User: Which surface of this Chloroflexota nitroreductase does the 88-residue minibinder cover?

Target: MNGNDFMAWVLRSPFHGMLSNGMMLITITGRKTGKKYTTPVGYYREGNSLWVITSRDRTWWKNLCGGADVGLLLKRKQVSGFAELELDESAVQARLSDYVKHIPQAAKPMGIRVQNGQANAEDVARVAQDRLFVKVKLV

Starting binder: DFDFEEALSYLSKKEAEKYLDTFVKHLISNSSPLKFVLKNLMKIKKFNGFIKKFIFSFLDEVKKESKSNSKSIKSLIKKAFKVLKKND

Backbone model:
């Protein structure tokens, strides 16, 4: 059992509420294979959209170029969404500052210093080079 | 590729306290997730106070079931307590 399997096990359980306010499962269809790939992701909600952060080194998000339908396990409910990438470093920096504001506890694992509720700009710029956002509009 | 320490950063205190008993009961019945948690607890260098309290409560509940656990699980529980007390 790896970390992804464990997180998926928790998120599918009656005790999902331990994590599901900030974590969900996303299911993506591989463009070449048609095979489905499911992974736990951190998110925050903004209106009818979910903002997901991931590393540029991961491969799963590449299946979303130009937009794609996705499946979500959101607070133990299966829902559908439409996912689009945000790759631009300046846009990622702005979104990352909002992410840390909504989920301050995510800052430390990313190496982002926070003072008076505000993320350090140099840390945000550094993280934006290695990470991107996926915007998921709920259907 | 998911970092266990990163997952703990999403754990809310209120929800952790609410779900502790249910979480432990499911872990005790599932050796694979139980071993995963025990092994990863030993790798964590620093716990915040709320996480530490949750983990002590978790280990105390798991220890109560120790007679039904395998020898390898009993060994992991003992090691996890030692790590947690050292970092206390």
């Amino acid at each position: 059992m790896n970390g992804n399997d464990f997180m998926a096990w928790v998120l599918r359980s009656p005790f999902h509420g331990m994590l599901s306010n900030g974590m969900m499962l996303i299911t993506i269809t591989g463009r070449k294979t048609g095979k489905k790939y499911t992974t736990p992701v951190g998110y925050y909600r903004e209106g009818n959209s979910l903002w997901v952060i991931t590393s540029r080194d991961r491969t799963w998000w590449k299946n979303l170029c130009g937009g794609a339908d996705v499946g979500l396990l959101l607070k133990r409910k299966q829902v559908s969404g439409f996912a689009e990438l945000e790759l631009d470093e300046s846009a990622v920096q702005a979104r990352l500052s909002d992410y840390v504001k909504h989920i301050p506890q995510a800052a430390k694992p990313m190496g982002i210093r926070v003072q008076n509720g505000q993320a350090n700009a140099e840390d945000v710029a550094r993280v934006a080079q290695d990470r991107l956002f996926v915007k998921v509009k709920l259907v | 590729d998911f970092d266990f320490e990163e997952a703990l950063s999403y754990l809310s205190k209120k929800e952790a306290e609410k779900y502790l008993d249910t979480f432990v009961k499911h872990l005790i019945s599932n050796s694979s997730p139980l071993k995963f948690v025990l092994k990863n607890l030993m790798k964590i260098k620093k716990f915040n106070g709320f996480i530490k309290k949750f983990i002590f409560s978790f280990l105390d509940e798991v220890k109560k079931e120790s007679k039904s656990n395998s020898k390898s699980i009993k060994s992991l529980i003992k090691k996890a307590f030692k790590v947690l007390k050292k970092n206390d």

Reply: Mostly a hydrophobic stretch near the target's N-terminus, including F6, W9, F15 and M18, plus a patch around its M23, Y99 and P109. The structures are computed rather than measured, and every verdict on binding is a prediction from scoring a modeled interface.

User: What does the binder edit E6K do in round one?

Reply: Binder E6 rests against target P109. Reversing its charge leaves the prediction about level, so the starting design remains the template, the best design so far. Lysine finds no lasting partner, suggesting that the original contact contributes little.

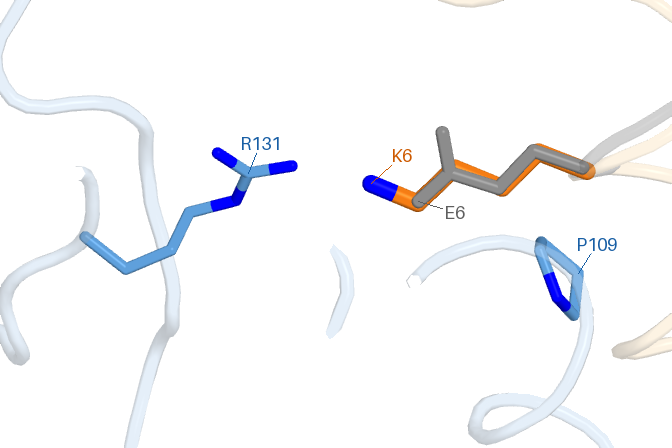
E6K near target P109 and R131, with the old side chain gray, the new one orange and target residues blue. These views use one predicted model apiece and draw its polar contacts as dashes; the discussion ignores those that don't recur across predictions.

User: And F2Y/L11S/L27F/V37A?

Reply: Binder F2 touches target M23 and makes a backbone hydrogen bond to N4, while L11, L27 and V37 cover target M18, W9 and F6, respectively. The variant is far less likely to bind, by the model, and has no reliable placement. Shrinking L11 and V37 may strip away hydrophobic cover, though no edit is isolated.

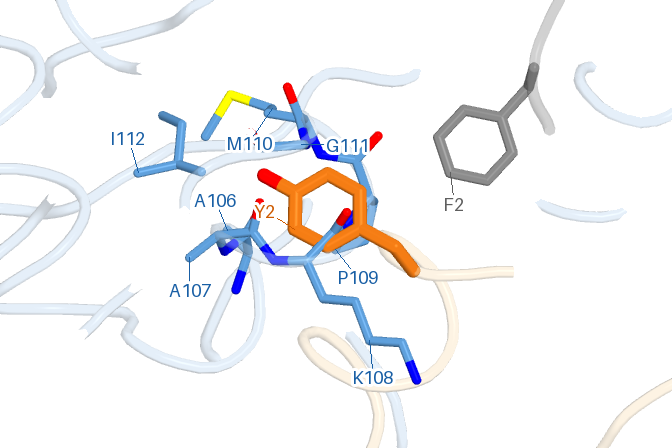
F2Y overlaid on the template's pose, with target A106 through I112.

User: How about A7E/H26F/P33A/F36Y?

Reply: Binder A7 meets target M7, H26 meets target W9 and F15, and P33 and F36 cover the target's N-terminal end, including F6. This set comes out far behind in the prediction, with its pose uncertain. A charge pressed against target M7 is one possible cause among several.

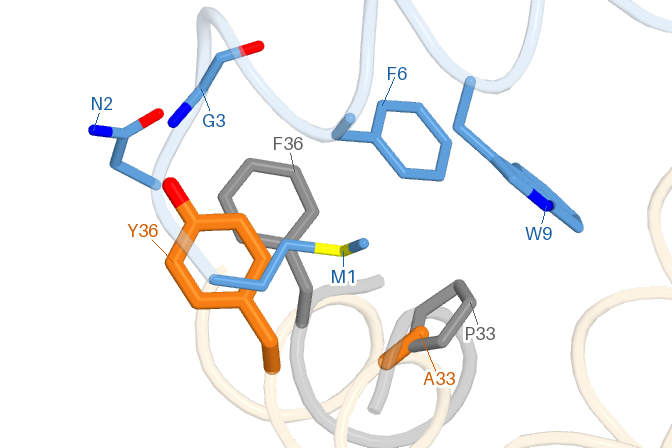
F36Y and P33A overlaid on the template's pose, with target M1, N2, G3, F6 and W9.

User: What happens with E15L/F23I?

Reply: Binder E15 lies against target G17, and F23 sits among target F6, F15 and M18. By the score, the pair is far inferior, and no dependable complex emerges. Shorter, beta-branched isoleucine may fill that cluster poorly, but E15L could also be responsible.

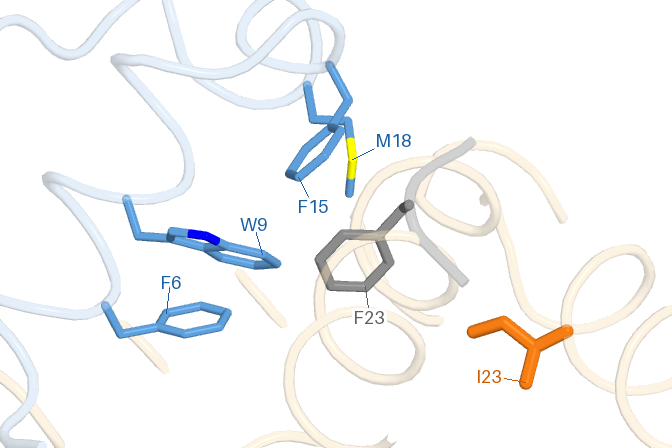
F23I overlaid on the template's pose, with target F6, W9, F15 and M18.

User: And S12T/E15Y/A16R/H26R?

Reply: Binder S12 and A16 graze target M18, E15 touches target G17, and H26 leans on target W9 and F15. The model rates this variant much less likely to bind and cannot place it with confidence. Two bulky, charged arginines may suit this oily surface badly.

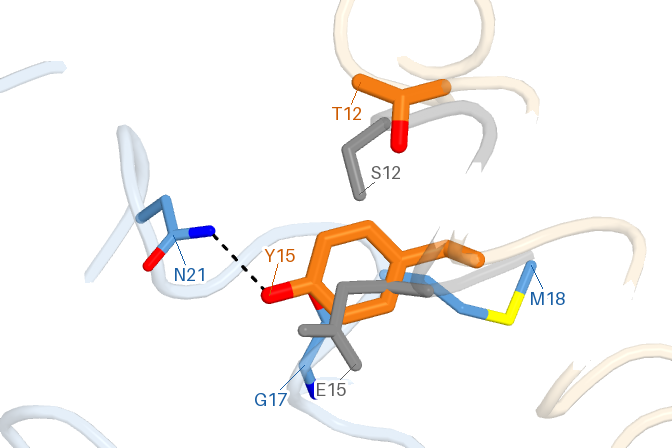
E15Y and S12T with target G17, M18 and N21.

User: What about S12N?

Reply: Binder S12, in the loop after the first helix, only brushes target M18. The edit comes out ahead in the prediction and joins the template. N12 forms a backbone-to-backbone hydrogen bond with target M18, perhaps because asparagine favors a suitable loop shape. Elsewhere, binder E6 gains a salt bridge to target R131, while D1 loses its bridge to target R58 and Y19 leaves target G17.

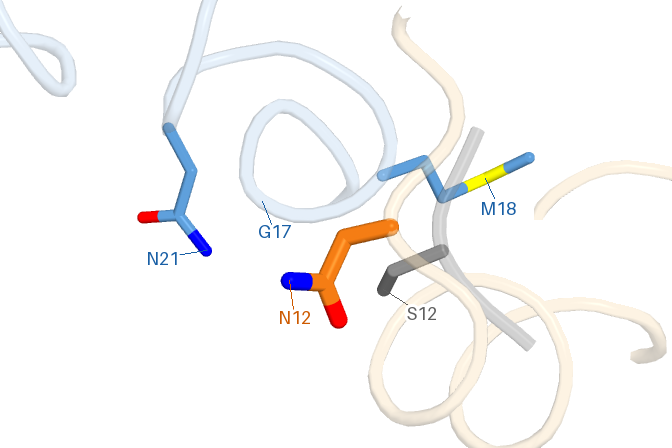
S12N with target G17, M18 and N21.

User: What does F36Y do alone?

Reply: Binder F36, in the third helix, lies over target N2, G3 and F6. The score is about the same, so the template stands. Tyrosine keeps those contacts and adds target M1. This tolerance suggests that round three's setback involves the other edits.

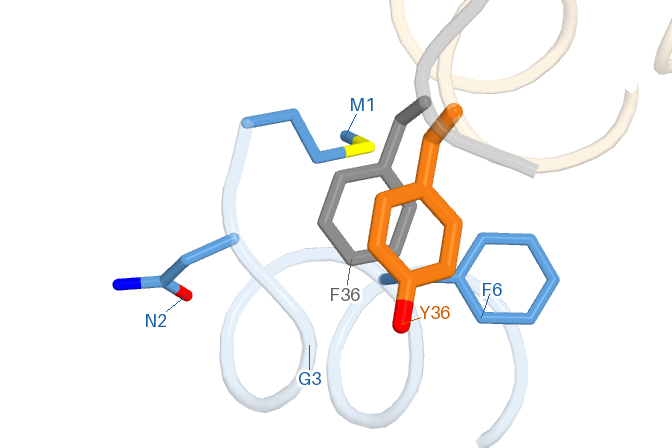
F36Y with target M1, N2, G3 and F6.

User: And E6F/Y10K?

Reply: Binder E6 touches target P109 and pairs with R131. Binder Y10 nestles among target G22, M23, G42, Y99 and I103, hydrogen bonding to Y99. The variant is inferior by the score. F6 on the binder retains target P109 without the salt bridge, and K10 keeps only target M23 and the bond to Y99. Either the lost charge pair or the lost ring packing could account for it.

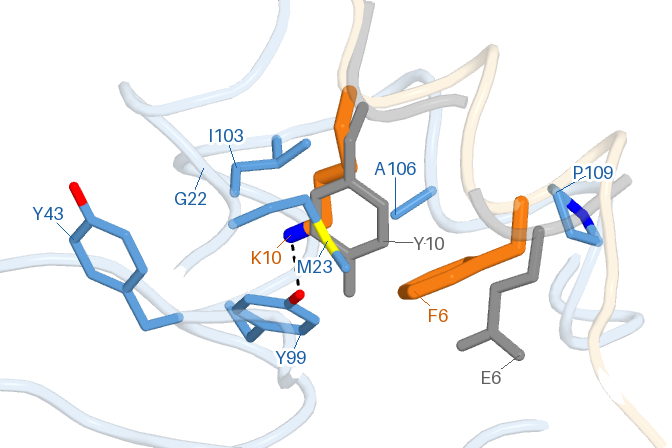
Y10K and E6F with target G22, M23, Y43, Y99, I103, A106 and P109.

User: How does T22S/H26E/P33M/F47V fare?

Reply: Binder T22 skims target F15, H26 contacts target W9 and F15, P33 contacts target M1, F6 and W9, and F47 has no stable partner. By the model, this combination is more likely to bind, and it becomes the template. S22 and E26 keep their predecessors' contacts, M33 holds target M1 and W9 but not F6, and V47 grazes target K108, which binder K46 now also meets. That added contact may help, but the credit cannot be divided.

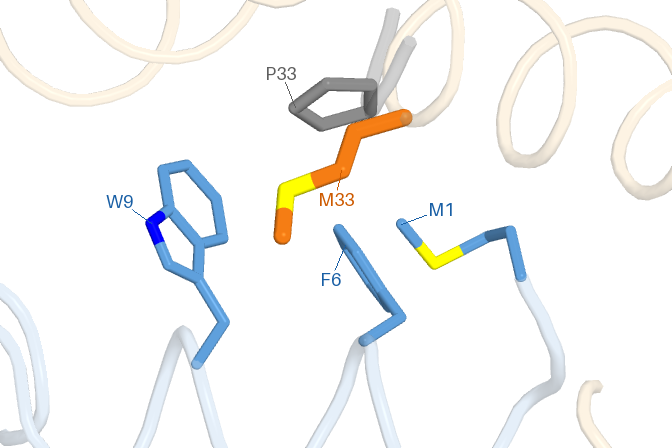
P33M with target M1, F6 and W9.

User: What about Y19Q?

Reply: Binder Y19, in the second helix, rests on target F15 and M18. The prediction hardly moves, and the template keeps tyrosine. Glutamine reaches both residues, so the ring seems dispensable here.

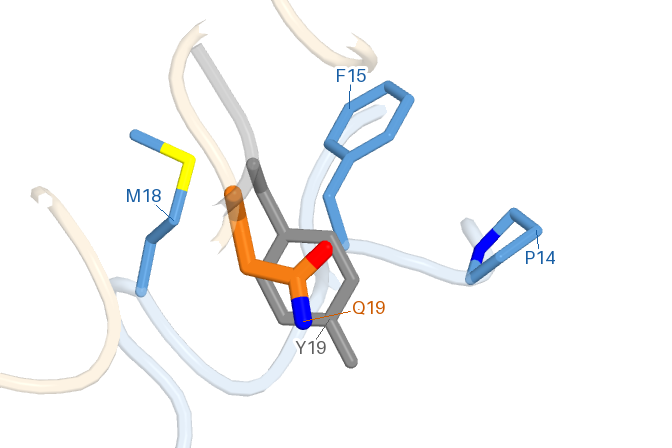
Y19Q with target P14, F15 and M18.

User: And Y19Q/I77V?

Reply: Alongside Y19 on target F15 and M18, this changes binder I77, a fifth-helix residue with no persistent target contact. The result is roughly a tie by the score, and neither edit is kept. Q19 again preserves the contacts, while V77 stays unengaged, probably explaining its lack of effect.

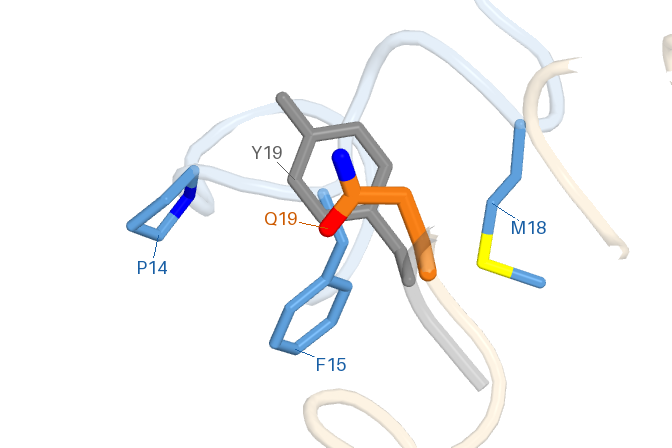
Y19Q, from Y19Q/I77V, with target P14, F15 and M18.

User: What does Y10F/M33L do?

Reply: Binder Y10 hydrogen bonds to target Y99 from its pocket, and M33 touches target M1 and W9. In the prediction, the pair comes out behind. F10 keeps its other neighbors but loses target Y99, while L33 retains its contacts and adds target F6. The missing hydroxyl is the likelier cause, though it is not tested alone.

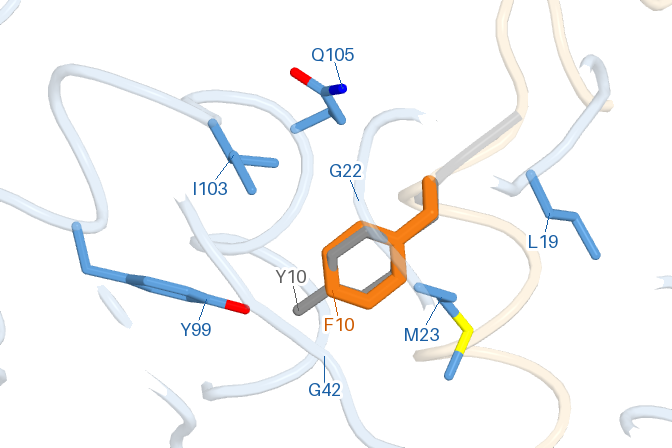
Y10F with target L19, G22, M23, G42, Y99, I103 and Q105.

User: And S32A?

Reply: Binder S32 makes only glancing contact with target M1. The variant is about as likely to bind, by the model, leaving the template unchanged. Alanine touches just as lightly, so this hydroxyl appears to matter little.

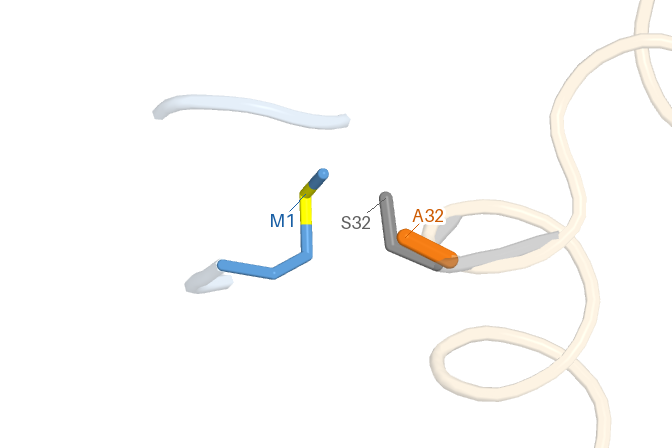
S32A with target M1.

User: How about F23M/F36S?

Reply: Binder F23 sits among target F6, W9, F15 and M18, and F36 covers target M1, N2, G3 and F6. This pair is superior by the score and enters the template. The binder's new M23 keeps the same partners, while S36 gives up most of the ring's contacts but touches target M1 and hydrogen bonds to its backbone.

Elsewhere, binder F2 gains a backbone hydrogen bond to target N4, F4 reaches target G3 and L27 reaches target F6, while K46 leaves target K108. Flexible methionine and small serine may let the helices settle differently, but their effects are not separated.

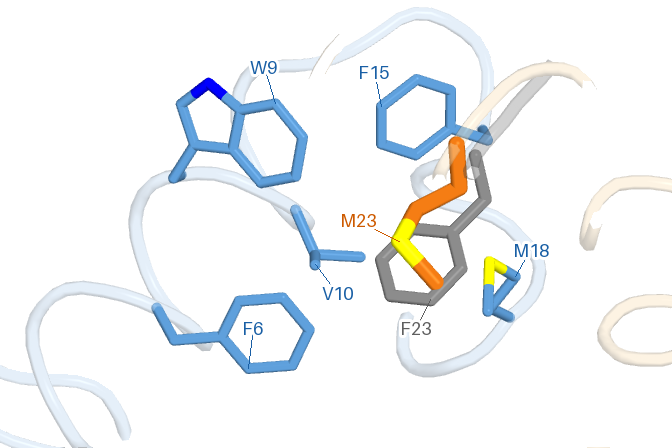
F23M with target F6, W9, V10, F15 and M18.

User: What happens with S9K?

Reply: Binder S9, in the first helix, fits against target Q105 and P109. The edit comes out far behind in the prediction. Lysine keeps only P109, binder D1 loses target T39 and W60, and binder L27 loses target F6. A long, charged side chain plausibly fits poorly here and shifts the binder.

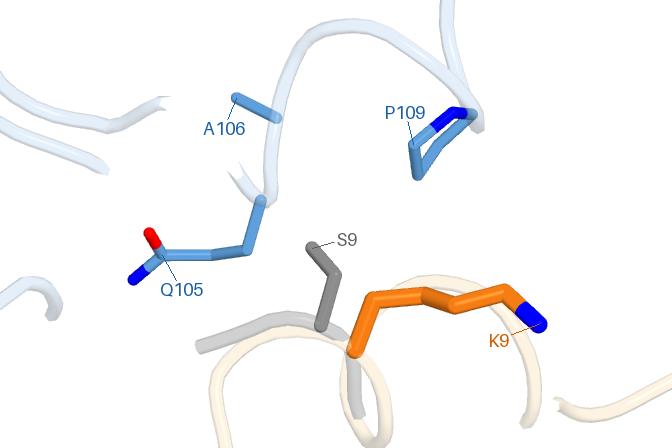
S9K with target Q105, A106 and P109.

User: And F2K/M23R?

Reply: Binder F2 lies on target M23, P40 and V41, with its backbone bond to N4. The binder's own M23 occupies the cluster of target F6, W9, F15 and M18. The variant is far inferior by the score and lacks a trustworthy pose. Both edits put charges into hydrophobic sites, so either could be costly.

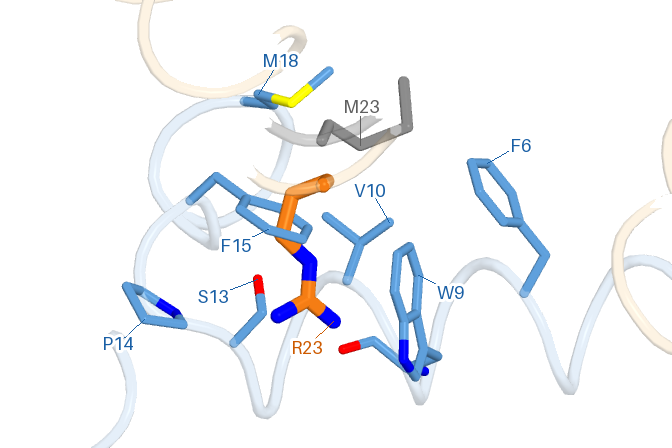
Binder M23R overlaid on the template's pose, with target F6, W9, V10, S13, P14, F15 and M18.

User: Which design is best overall?

Reply: The one carrying S12N/T22S/F23M/H26E/P33M/F36S/F47V. By the model, it is far more likely to bind than the start, and its interface is confidently predicted.

Final binder: DFDFEEALSYLNKKEAEKYLDSMVKELISNSSMLKSVLKNLMKIKKVNGFIKKFIFSFLDEVKKESKSNSKSIKSLIKKAFKVLKKND

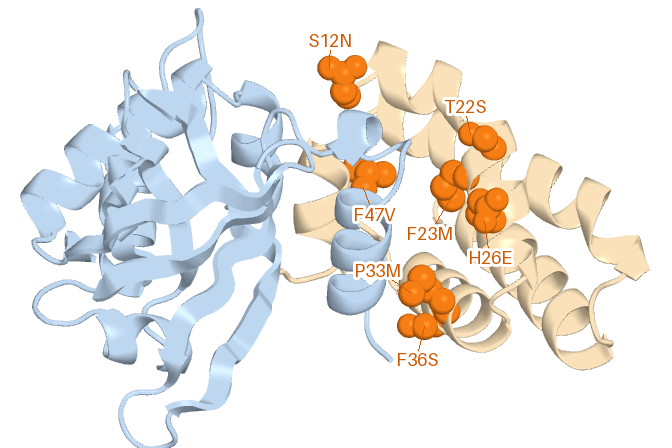
The whole final complex, with the target pale blue, the binder pale orange and side chains that differ from the start as orange spheres.

User: What does this target want from a binder?

Reply: The predictions favor hydrophobic cover over target F6, W9, F15 and M18, supplied by binder L11, M23, L27, M33, V37 and F54. Around target M23, they favor binder F2 and Y10, whose hydroxyl reaches target Y99.

Polar contacts complete the modeled interface: binder N12 and S36 bond to the backbones of target M18 and M1, and binder E6 and D1 form salt bridges with target R131 and R58, the latter present again in the final design. Binder positions 19 and 32 tolerate the substitutions tried.

The predictions favor small serine over lysine at binder position 9. With less certainty, since the edits come in groups, they argue against replacing Y10, shrinking L11 and V37, or placing positive charges at binder positions 2 and 23.